# Fitting a minibinder to a phage tail assembly chaperone

The site on this tail assembly chaperone, from Pelagibacterium sp., poses a problem of mixed chemistry. Its helices display leucines, alanines and aromatic rings close to charged and polar groups, so a binder has to cover greasy surface without stranding groups that prefer water. The binder here is a 90-residue helical miniprotein. All structures and effects on binding described below come from a structure prediction model, not from laboratory measurements.

Target sequence, possibly one domain of the protein: MTWTPDPSIIITAEQKAGAQQEHAWATLRAERDRLFEETRWLVERHTEELLLGRATTLSASEYADLLAYRQDLRDLPENTIDAAEVVWPEKPEV

Starting design: SMSLEEKIAQVKALAEAFRDRFKDDEAVQRIARALLELIKEYESISLREFRRQLEEIAEQARDAGNPALDALREFIDDLIDVVAEEEASS

Predicted structure:
Amino acid sequence: MTWTPDPSIIITAEQKAGAQQEHAWATLRAERDRLFEETRWLVERHTEELLLGRATTLSASEYADLLAYRQDLRDLPENTIDAAEVVWPEKPEV
Amino acid sequence: SMSLEEKIAQVKALAEAFRDRFKDDEAVQRIARALLELIKEYESISLREFRRQLEEIAEQARDAGNPALDALREFIDDLIDVVAEEEASS
Repeated sequence: MTWTPDPSIIITAEQKAGAQQEHAWATLRAERDRLFEETRWLVERHTEELLLGRATTLSASEYADLLAYRQDLRDLPENTIDAAEVVWPEKPEV
Repeated sequence: SMSLEEKIAQVKALAEAFRDRFKDDEAVQRIARALLELIKEYESISLREFRRQLEEIAEQARDAGNPALDALREFIDDLIDVVAEEEASS
């Protein structure tokens, strides 16, 4: 007596590769969003310091570097060809 | 609180930093350079005209989803408020 698996539960190599690609893109977007949110408080602090008339913690150059990093993060999915080989922008030392 | 001239110097420094840092962002280049040109000549125009031109630049900086433009607009708006306060006291 032999048993054969139900054809409906067999996952093809093509279906598995597609699922892996979808997961890689979802992982990239999730990490991008986490890094974007992680740096939001630095932007908010700079704005608040300015509005309150206080000396800012970041210089204008440091602030521009922070915003450039955040812009690179926002553009990362559009500028990445292969999610499994994504190149992450370097986080500024602020 | 910052004087008008101190605020102008602050915004000038930010515009110069953004011009230098965002060389490949044509919108940031356009806004930063327009702001720097206006600042060069603010003493030769009225505060009302200075504010009007700042408002024009701020409107041109409305490009949602560009963090650098959003930041520039915030600082332009803050400068506009300072100019309006100076207008009211003169």

The starting design meets the target mainly through helix 1, helix 4 and nearby loops. Each variant carries one binder mutation, made in the best design so far and compared with it.

## Helix 4

What happens when F75K puts a lysine in helix 4?

Result: The variant ranks worse and is dropped. The binder's F75 rests against the target's L50 and Y63, whereas the lysine version cannot be placed on the target with confidence. A charge probably sits poorly against these largely nonpolar side chains.

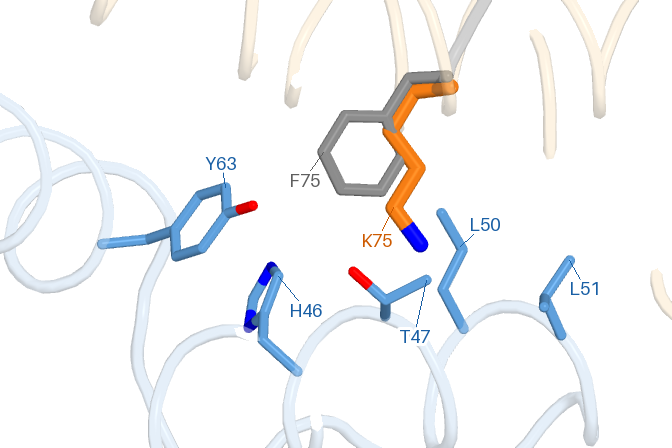
F75K laid onto the earlier design's pose, with the old side chain gray, the new one orange, and target residues H46, T47, L50, L51 and Y63 blue. Dashes in these pictures mark polar contacts in a single prediction; the text goes by what most predictions agree on, which may be fewer bonds.

How does the opposite charge, F75E, fare?

Result: It is also a poorer predicted binder and is set aside. The ring that covers the target's L50 and Y63 is gone, and again no reliable pose emerges. Since both charges do badly, the likely problem is the loss of hydrophobic character.

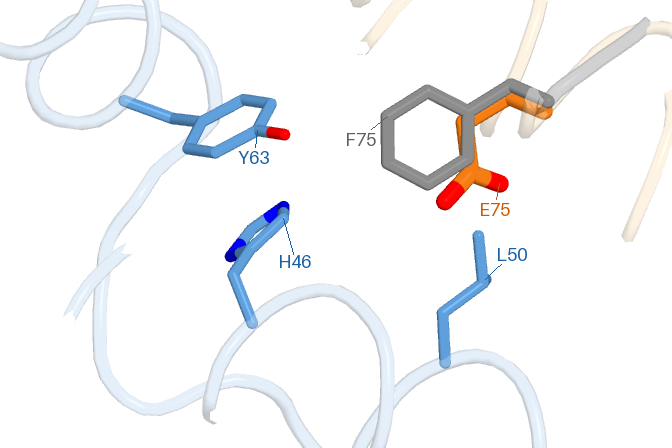
F75E laid onto the earlier design's pose, near the target's H46, L50 and Y63.

What does P67E do near the start of helix 4?

Result: The modelled interaction gets much stronger, and this variant becomes the best design so far. The proline lies against the target's Q71 and R74. Glutamate keeps those contacts, extends to F36, L67 and R70, and forms salt bridges with R70 and R74. Its backbone also hydrogen-bonds to the target's Q71, while the binder's G65 switches its backbone hydrogen bond from R74 to Q71. The binder's R21 loses touch with the target's A68. Pairing an acid with neighbouring arginines plausibly drives the gain, perhaps helped by the backbone NH that proline lacks.

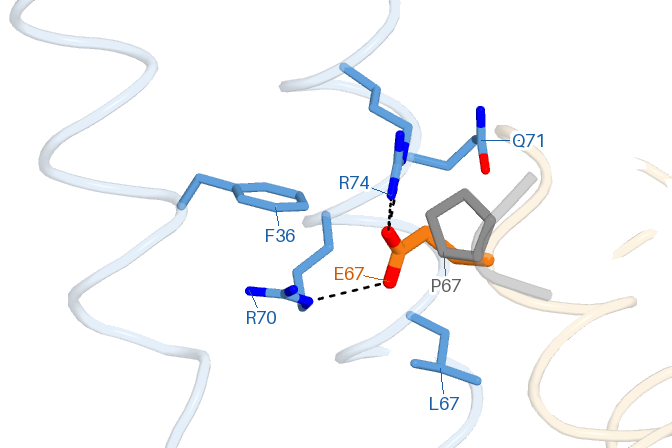
P67E among the target's F36, L67, R70, Q71 and R74.

What is the effect of A71L, one turn further along?

Result: This variant ranks far worse, so alanine stays. The binder's A71 sits against the target's Y63, and with leucine the model finds no convincing complex. Both side chains are nonpolar, which points to size: there may be room for little more than a methyl group.

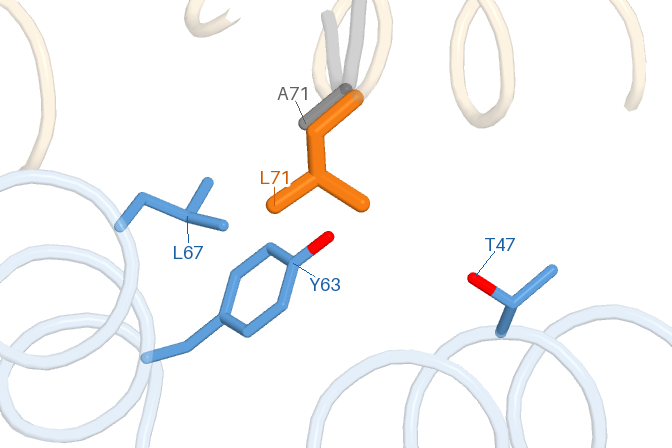
A71L laid onto the earlier design's pose, beside the target's T47, Y63 and L67.

## Helix 1

What comes of L14M, a swap between hydrophobic residues?

Result: The ranking is about the same, and leucine is retained. Leucine touches the target's Y63, while methionine touches A60. The binder's R21 regains the target's A68, but its M2 leaves the target's G53, and the hydrogen bonds from binder K7 to target L50 and binder G65 to target Q71 disappear. The position seems to accept either nonpolar shape.

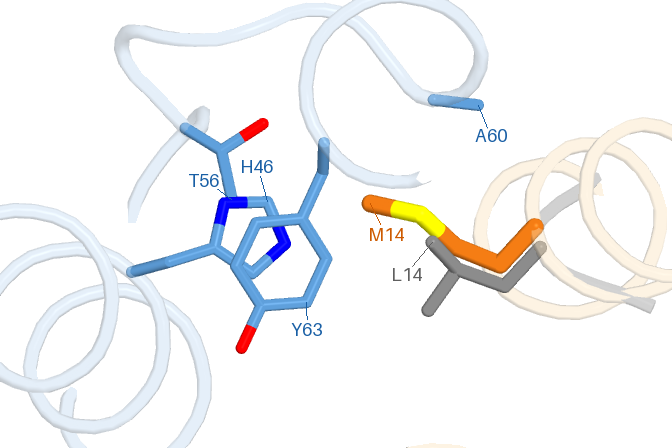
L14M with the target's H46, T56, A60 and Y63.

How does the design respond to the added hydroxyl of F18Y?

Result: The mutation is predicted to impair binding severely and is discarded. The binder's F18 nestles among the target's Y63, A64 and L67, but the tyrosine variant has no dependable pose. The hydroxyl may be too bulky for this spot, or may be buried without a hydrogen-bond partner.

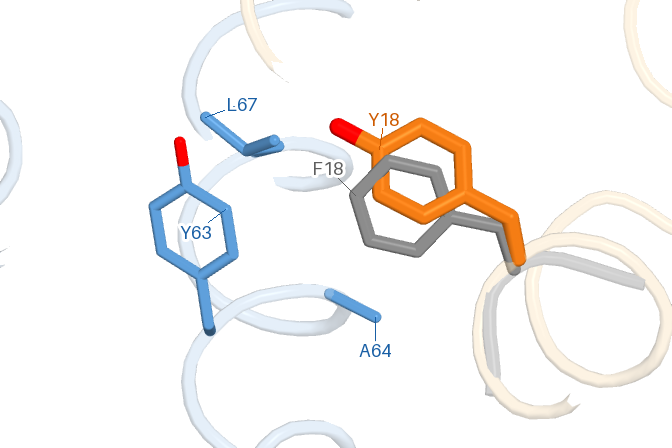
F18Y laid onto the earlier design's pose, against the target's Y63, A64 and L67.

## Helix 2 and the middle of helix 4

What follows from the charge reversal E41R in helix 2?

Result: Predicted binding is essentially unchanged, and the mutation is not kept. Neither glutamate nor arginine makes lasting contact with the target, which likely explains the indifference.

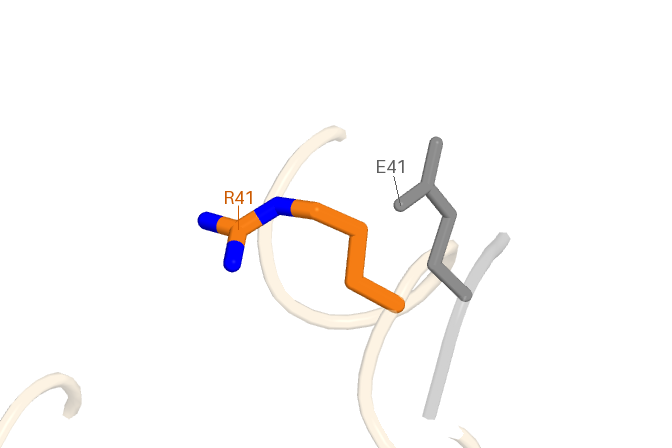
E41R, with no target residue close enough to be drawn.

What about E74Q, which removes a charge from helix 4?

Result: The variant ranks level with the best design so far and is not adopted. The binder's glutamate only grazes the target's T47, and so does glutamine. The negative charge appears to contribute little.

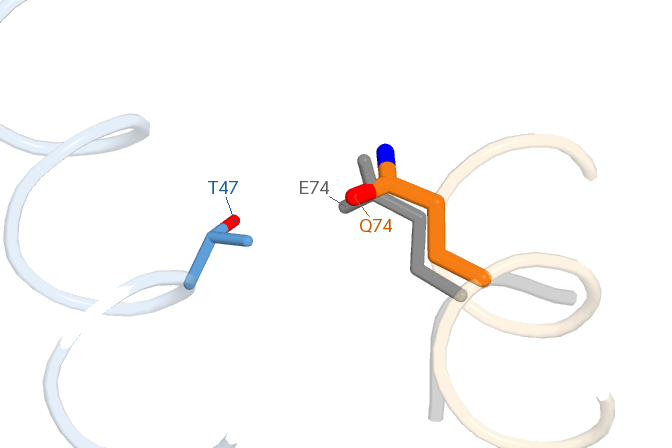
E74Q near the target's T47.

What does F75L do in the same helix?

Result: The modelled interaction holds about steady, and phenylalanine remains. Leucine keeps the contact with the target's L50 but not with Y63. The binder's E67 loses packing against the target's F36, Q71 and R74, while binder R21 reaches target A68 and binder G65 hydrogen-bonds to target R74. Together with the charged variants, tested on the starting design, this suggests that position 75 needs a nonpolar side chain but not necessarily a ring.

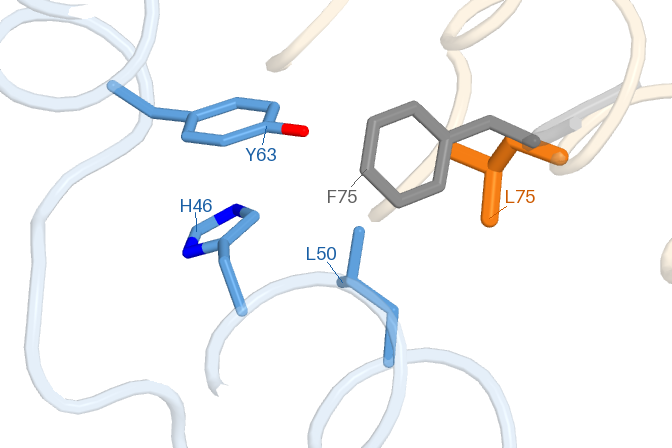
F75L with the target's H46, L50 and Y63.

## The loops and the edge of helix 4

How does F22Y fare in the loop after helix 1?

Result: It is a much poorer predicted binder and goes no further. The binder's F22 lies across the target's A64, L67 and A68. Tyrosine hydrogen-bonds to the backbone of A64 and A68, but packs only against A68. The new bonds apparently cannot repay the lost hydrophobic contact, a reminder that a polar group gives up bonds to water in order to make them with a protein.

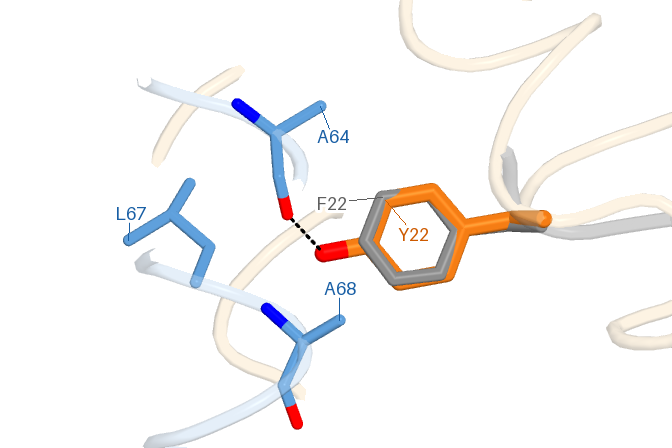
F22Y against the target's A64, L67 and A68.

What is the effect of S1T at the binder's N-terminus?

Result: The ranking hardly moves, so serine stays. Neither residue engages the target consistently, leaving the extra methyl group with little to do.

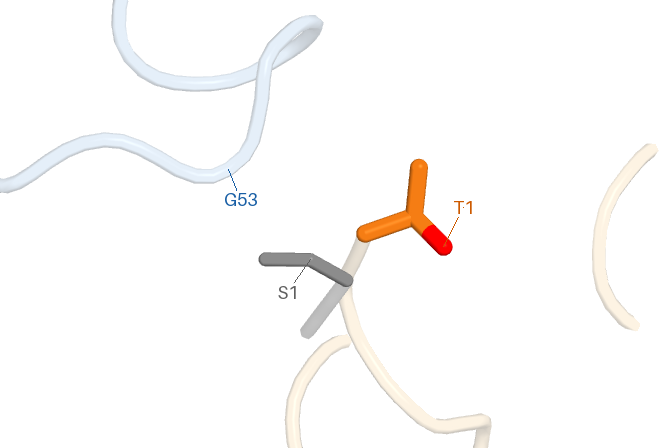
S1T with the target's G53.

What happens when E74D shortens an acidic side chain on helix 4?

Result: No real change in binding is predicted, and the mutation is left behind. Aspartate loses even the glancing contact with the target's T47, while the binder's R21 picks up the target's A68. This fits the idea that the glutamate does little at the interface.

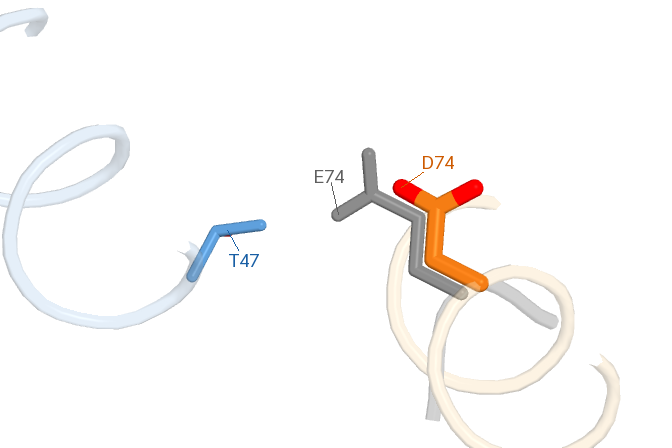
E74D near the target's T47.

What does a lysine do in the loop after helix 1, as F22K?

Result: The variant ranks far worse and is rejected. Without the ring over the target's A64, L67 and A68, the predicted placement of the binder becomes uncertain. Both tyrosine and lysine bring a polar group to this nonpolar patch, which probably explains why both do badly.

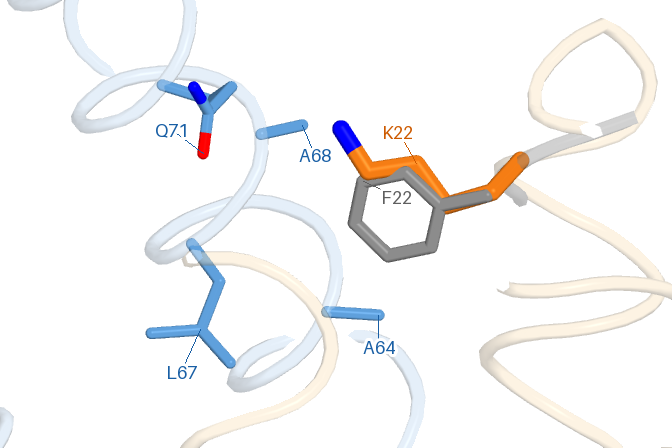
F22K laid onto the earlier design's pose, near the target's A64, L67, A68 and Q71.

What comes of M2F in the N-terminal loop?

Result: It ranks about the same, and methionine is kept. Either side chain touches the target's loop residue G53, and in the variant the binder's R21 also meets the target's A68. A glycine offers little surface, so a ring may have nothing more to cover.

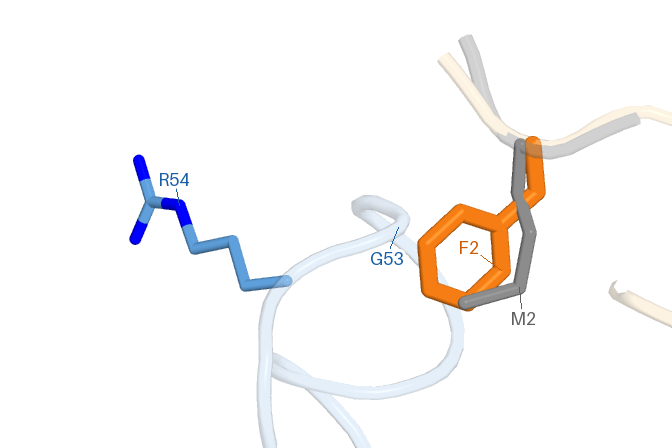
M2F beside the target's G53 and R54.

## The rim of the interface

How does D78T, further along helix 4, affect the design?

Result: The modelled interaction is about as strong as before, and aspartate stays. The aspartate touches the target's L51, and threonine adds L50. The binder's Q10 gains a hydrogen bond to the backbone of the target's R54, but the binder's A71 loses the target's Y63. These gains and losses may cancel.

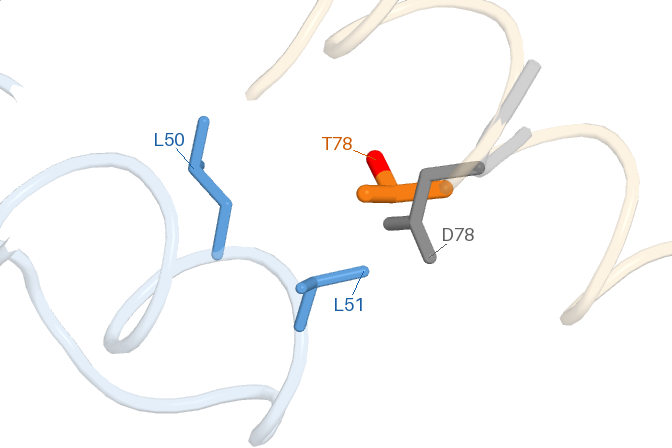
D78T with the target's L50 and L51.

What does K7N do early in helix 1?

Result: This mutation is predicted to impair binding and is dropped. The lysine hydrogen-bonds to the backbone of the target's L50, whereas the shorter asparagine makes no stable contact. The binder's Q10, G65 and E67 also lose contacts with the target's L50, Q71 and F36 respectively, though binder R21 gains target A68. L14M loses the same lysine bond without penalty, so that bond alone does not explain the result.

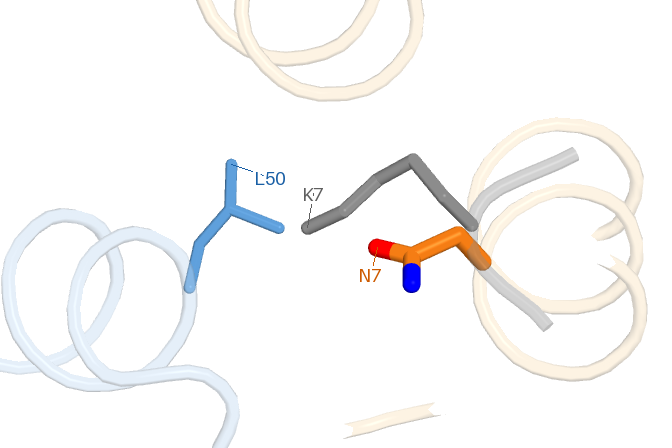
K7N near the target's L50.

What about N66Q, in the loop leading into helix 4?

Result: The ranking is effectively unchanged, so asparagine is retained. Both amides merely brush the target's Q71. The binder's R21 gains the target's A68, while its F22, G65 and E67 lose contacts with the target's A64, Q71 and F36 respectively. Such shifts need not signal a change in predicted binding.

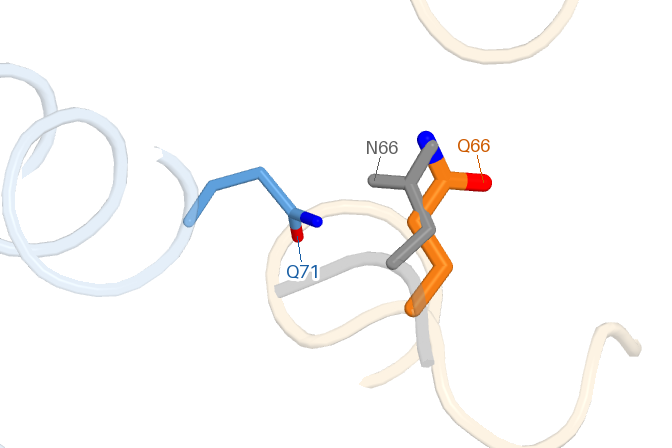
N66Q near the target's Q71.

What happens when E74Y places an aromatic ring on helix 4?

Result: The modelled interaction gets stronger, and the mutation is carried forward. Where the binder's glutamate only skims the target's T47, tyrosine packs against both T47 and L51. The gain comes even though binder K7 loses its hydrogen bond to target L50 and binder F75 loses target Y63. Since glutamine and aspartate change little here, the benefit probably comes from the ring covering nonpolar surface rather than from removing the charge.

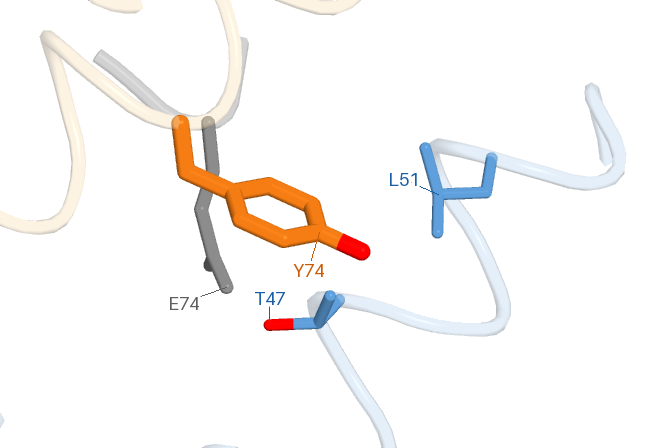
E74Y against the target's T47 and L51.

## The complete interface

The best design overall is P67E+E74Y, which ranks far better than the starting design and has a confidently predicted interface.

Final design: SMSLEEKIAQVKALAEAFRDRFKDDEAVQRIARALLELIKEYESISLREFRRQLEEIAEQARDAGNEALDALRYFIDDLIDVVAEEEASS

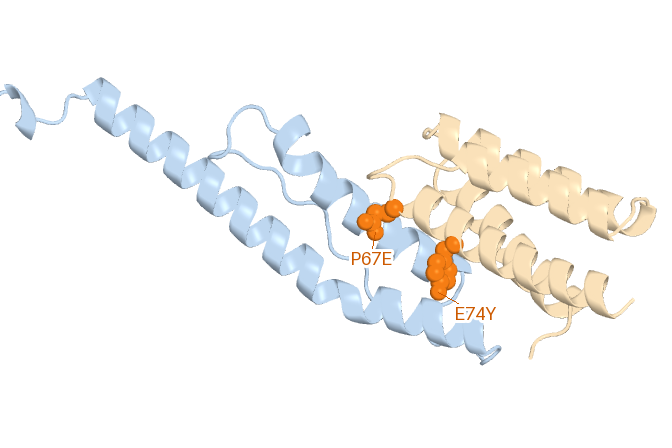
The whole final complex, with the target pale blue, the binder pale orange and the side chains that differ from the start shown as orange spheres.

The predictions favor a closely fitted hydrophobic centre. Binder positions 18 and 22 do best with phenylalanine over the target's Y63, A64, L67 and A68, and position 71 with a small alanine against Y63. Binder position 75 needs a nonpolar side chain against the target's L50, with leucine doing about as well as phenylalanine, while position 14 accepts leucine or methionine.

Around that centre, the predictions favor glutamate at binder position 67, paired with the target's R70 and R74, and tyrosine at binder position 74, covering the target's T47 and L51. Lysine is preferred to asparagine at binder position 7, for unclear reasons. The binder's R21 forms a salt bridge with the target's D65, although no variant tests its value. Binder positions 1, 2, 41, 66 and 78 tolerate the substitutions tried.

The changes to avoid, according to the predictions, are a charge at binder position 75, a lysine at 22, an added hydroxyl at 18 or 22, and extra bulk at 71.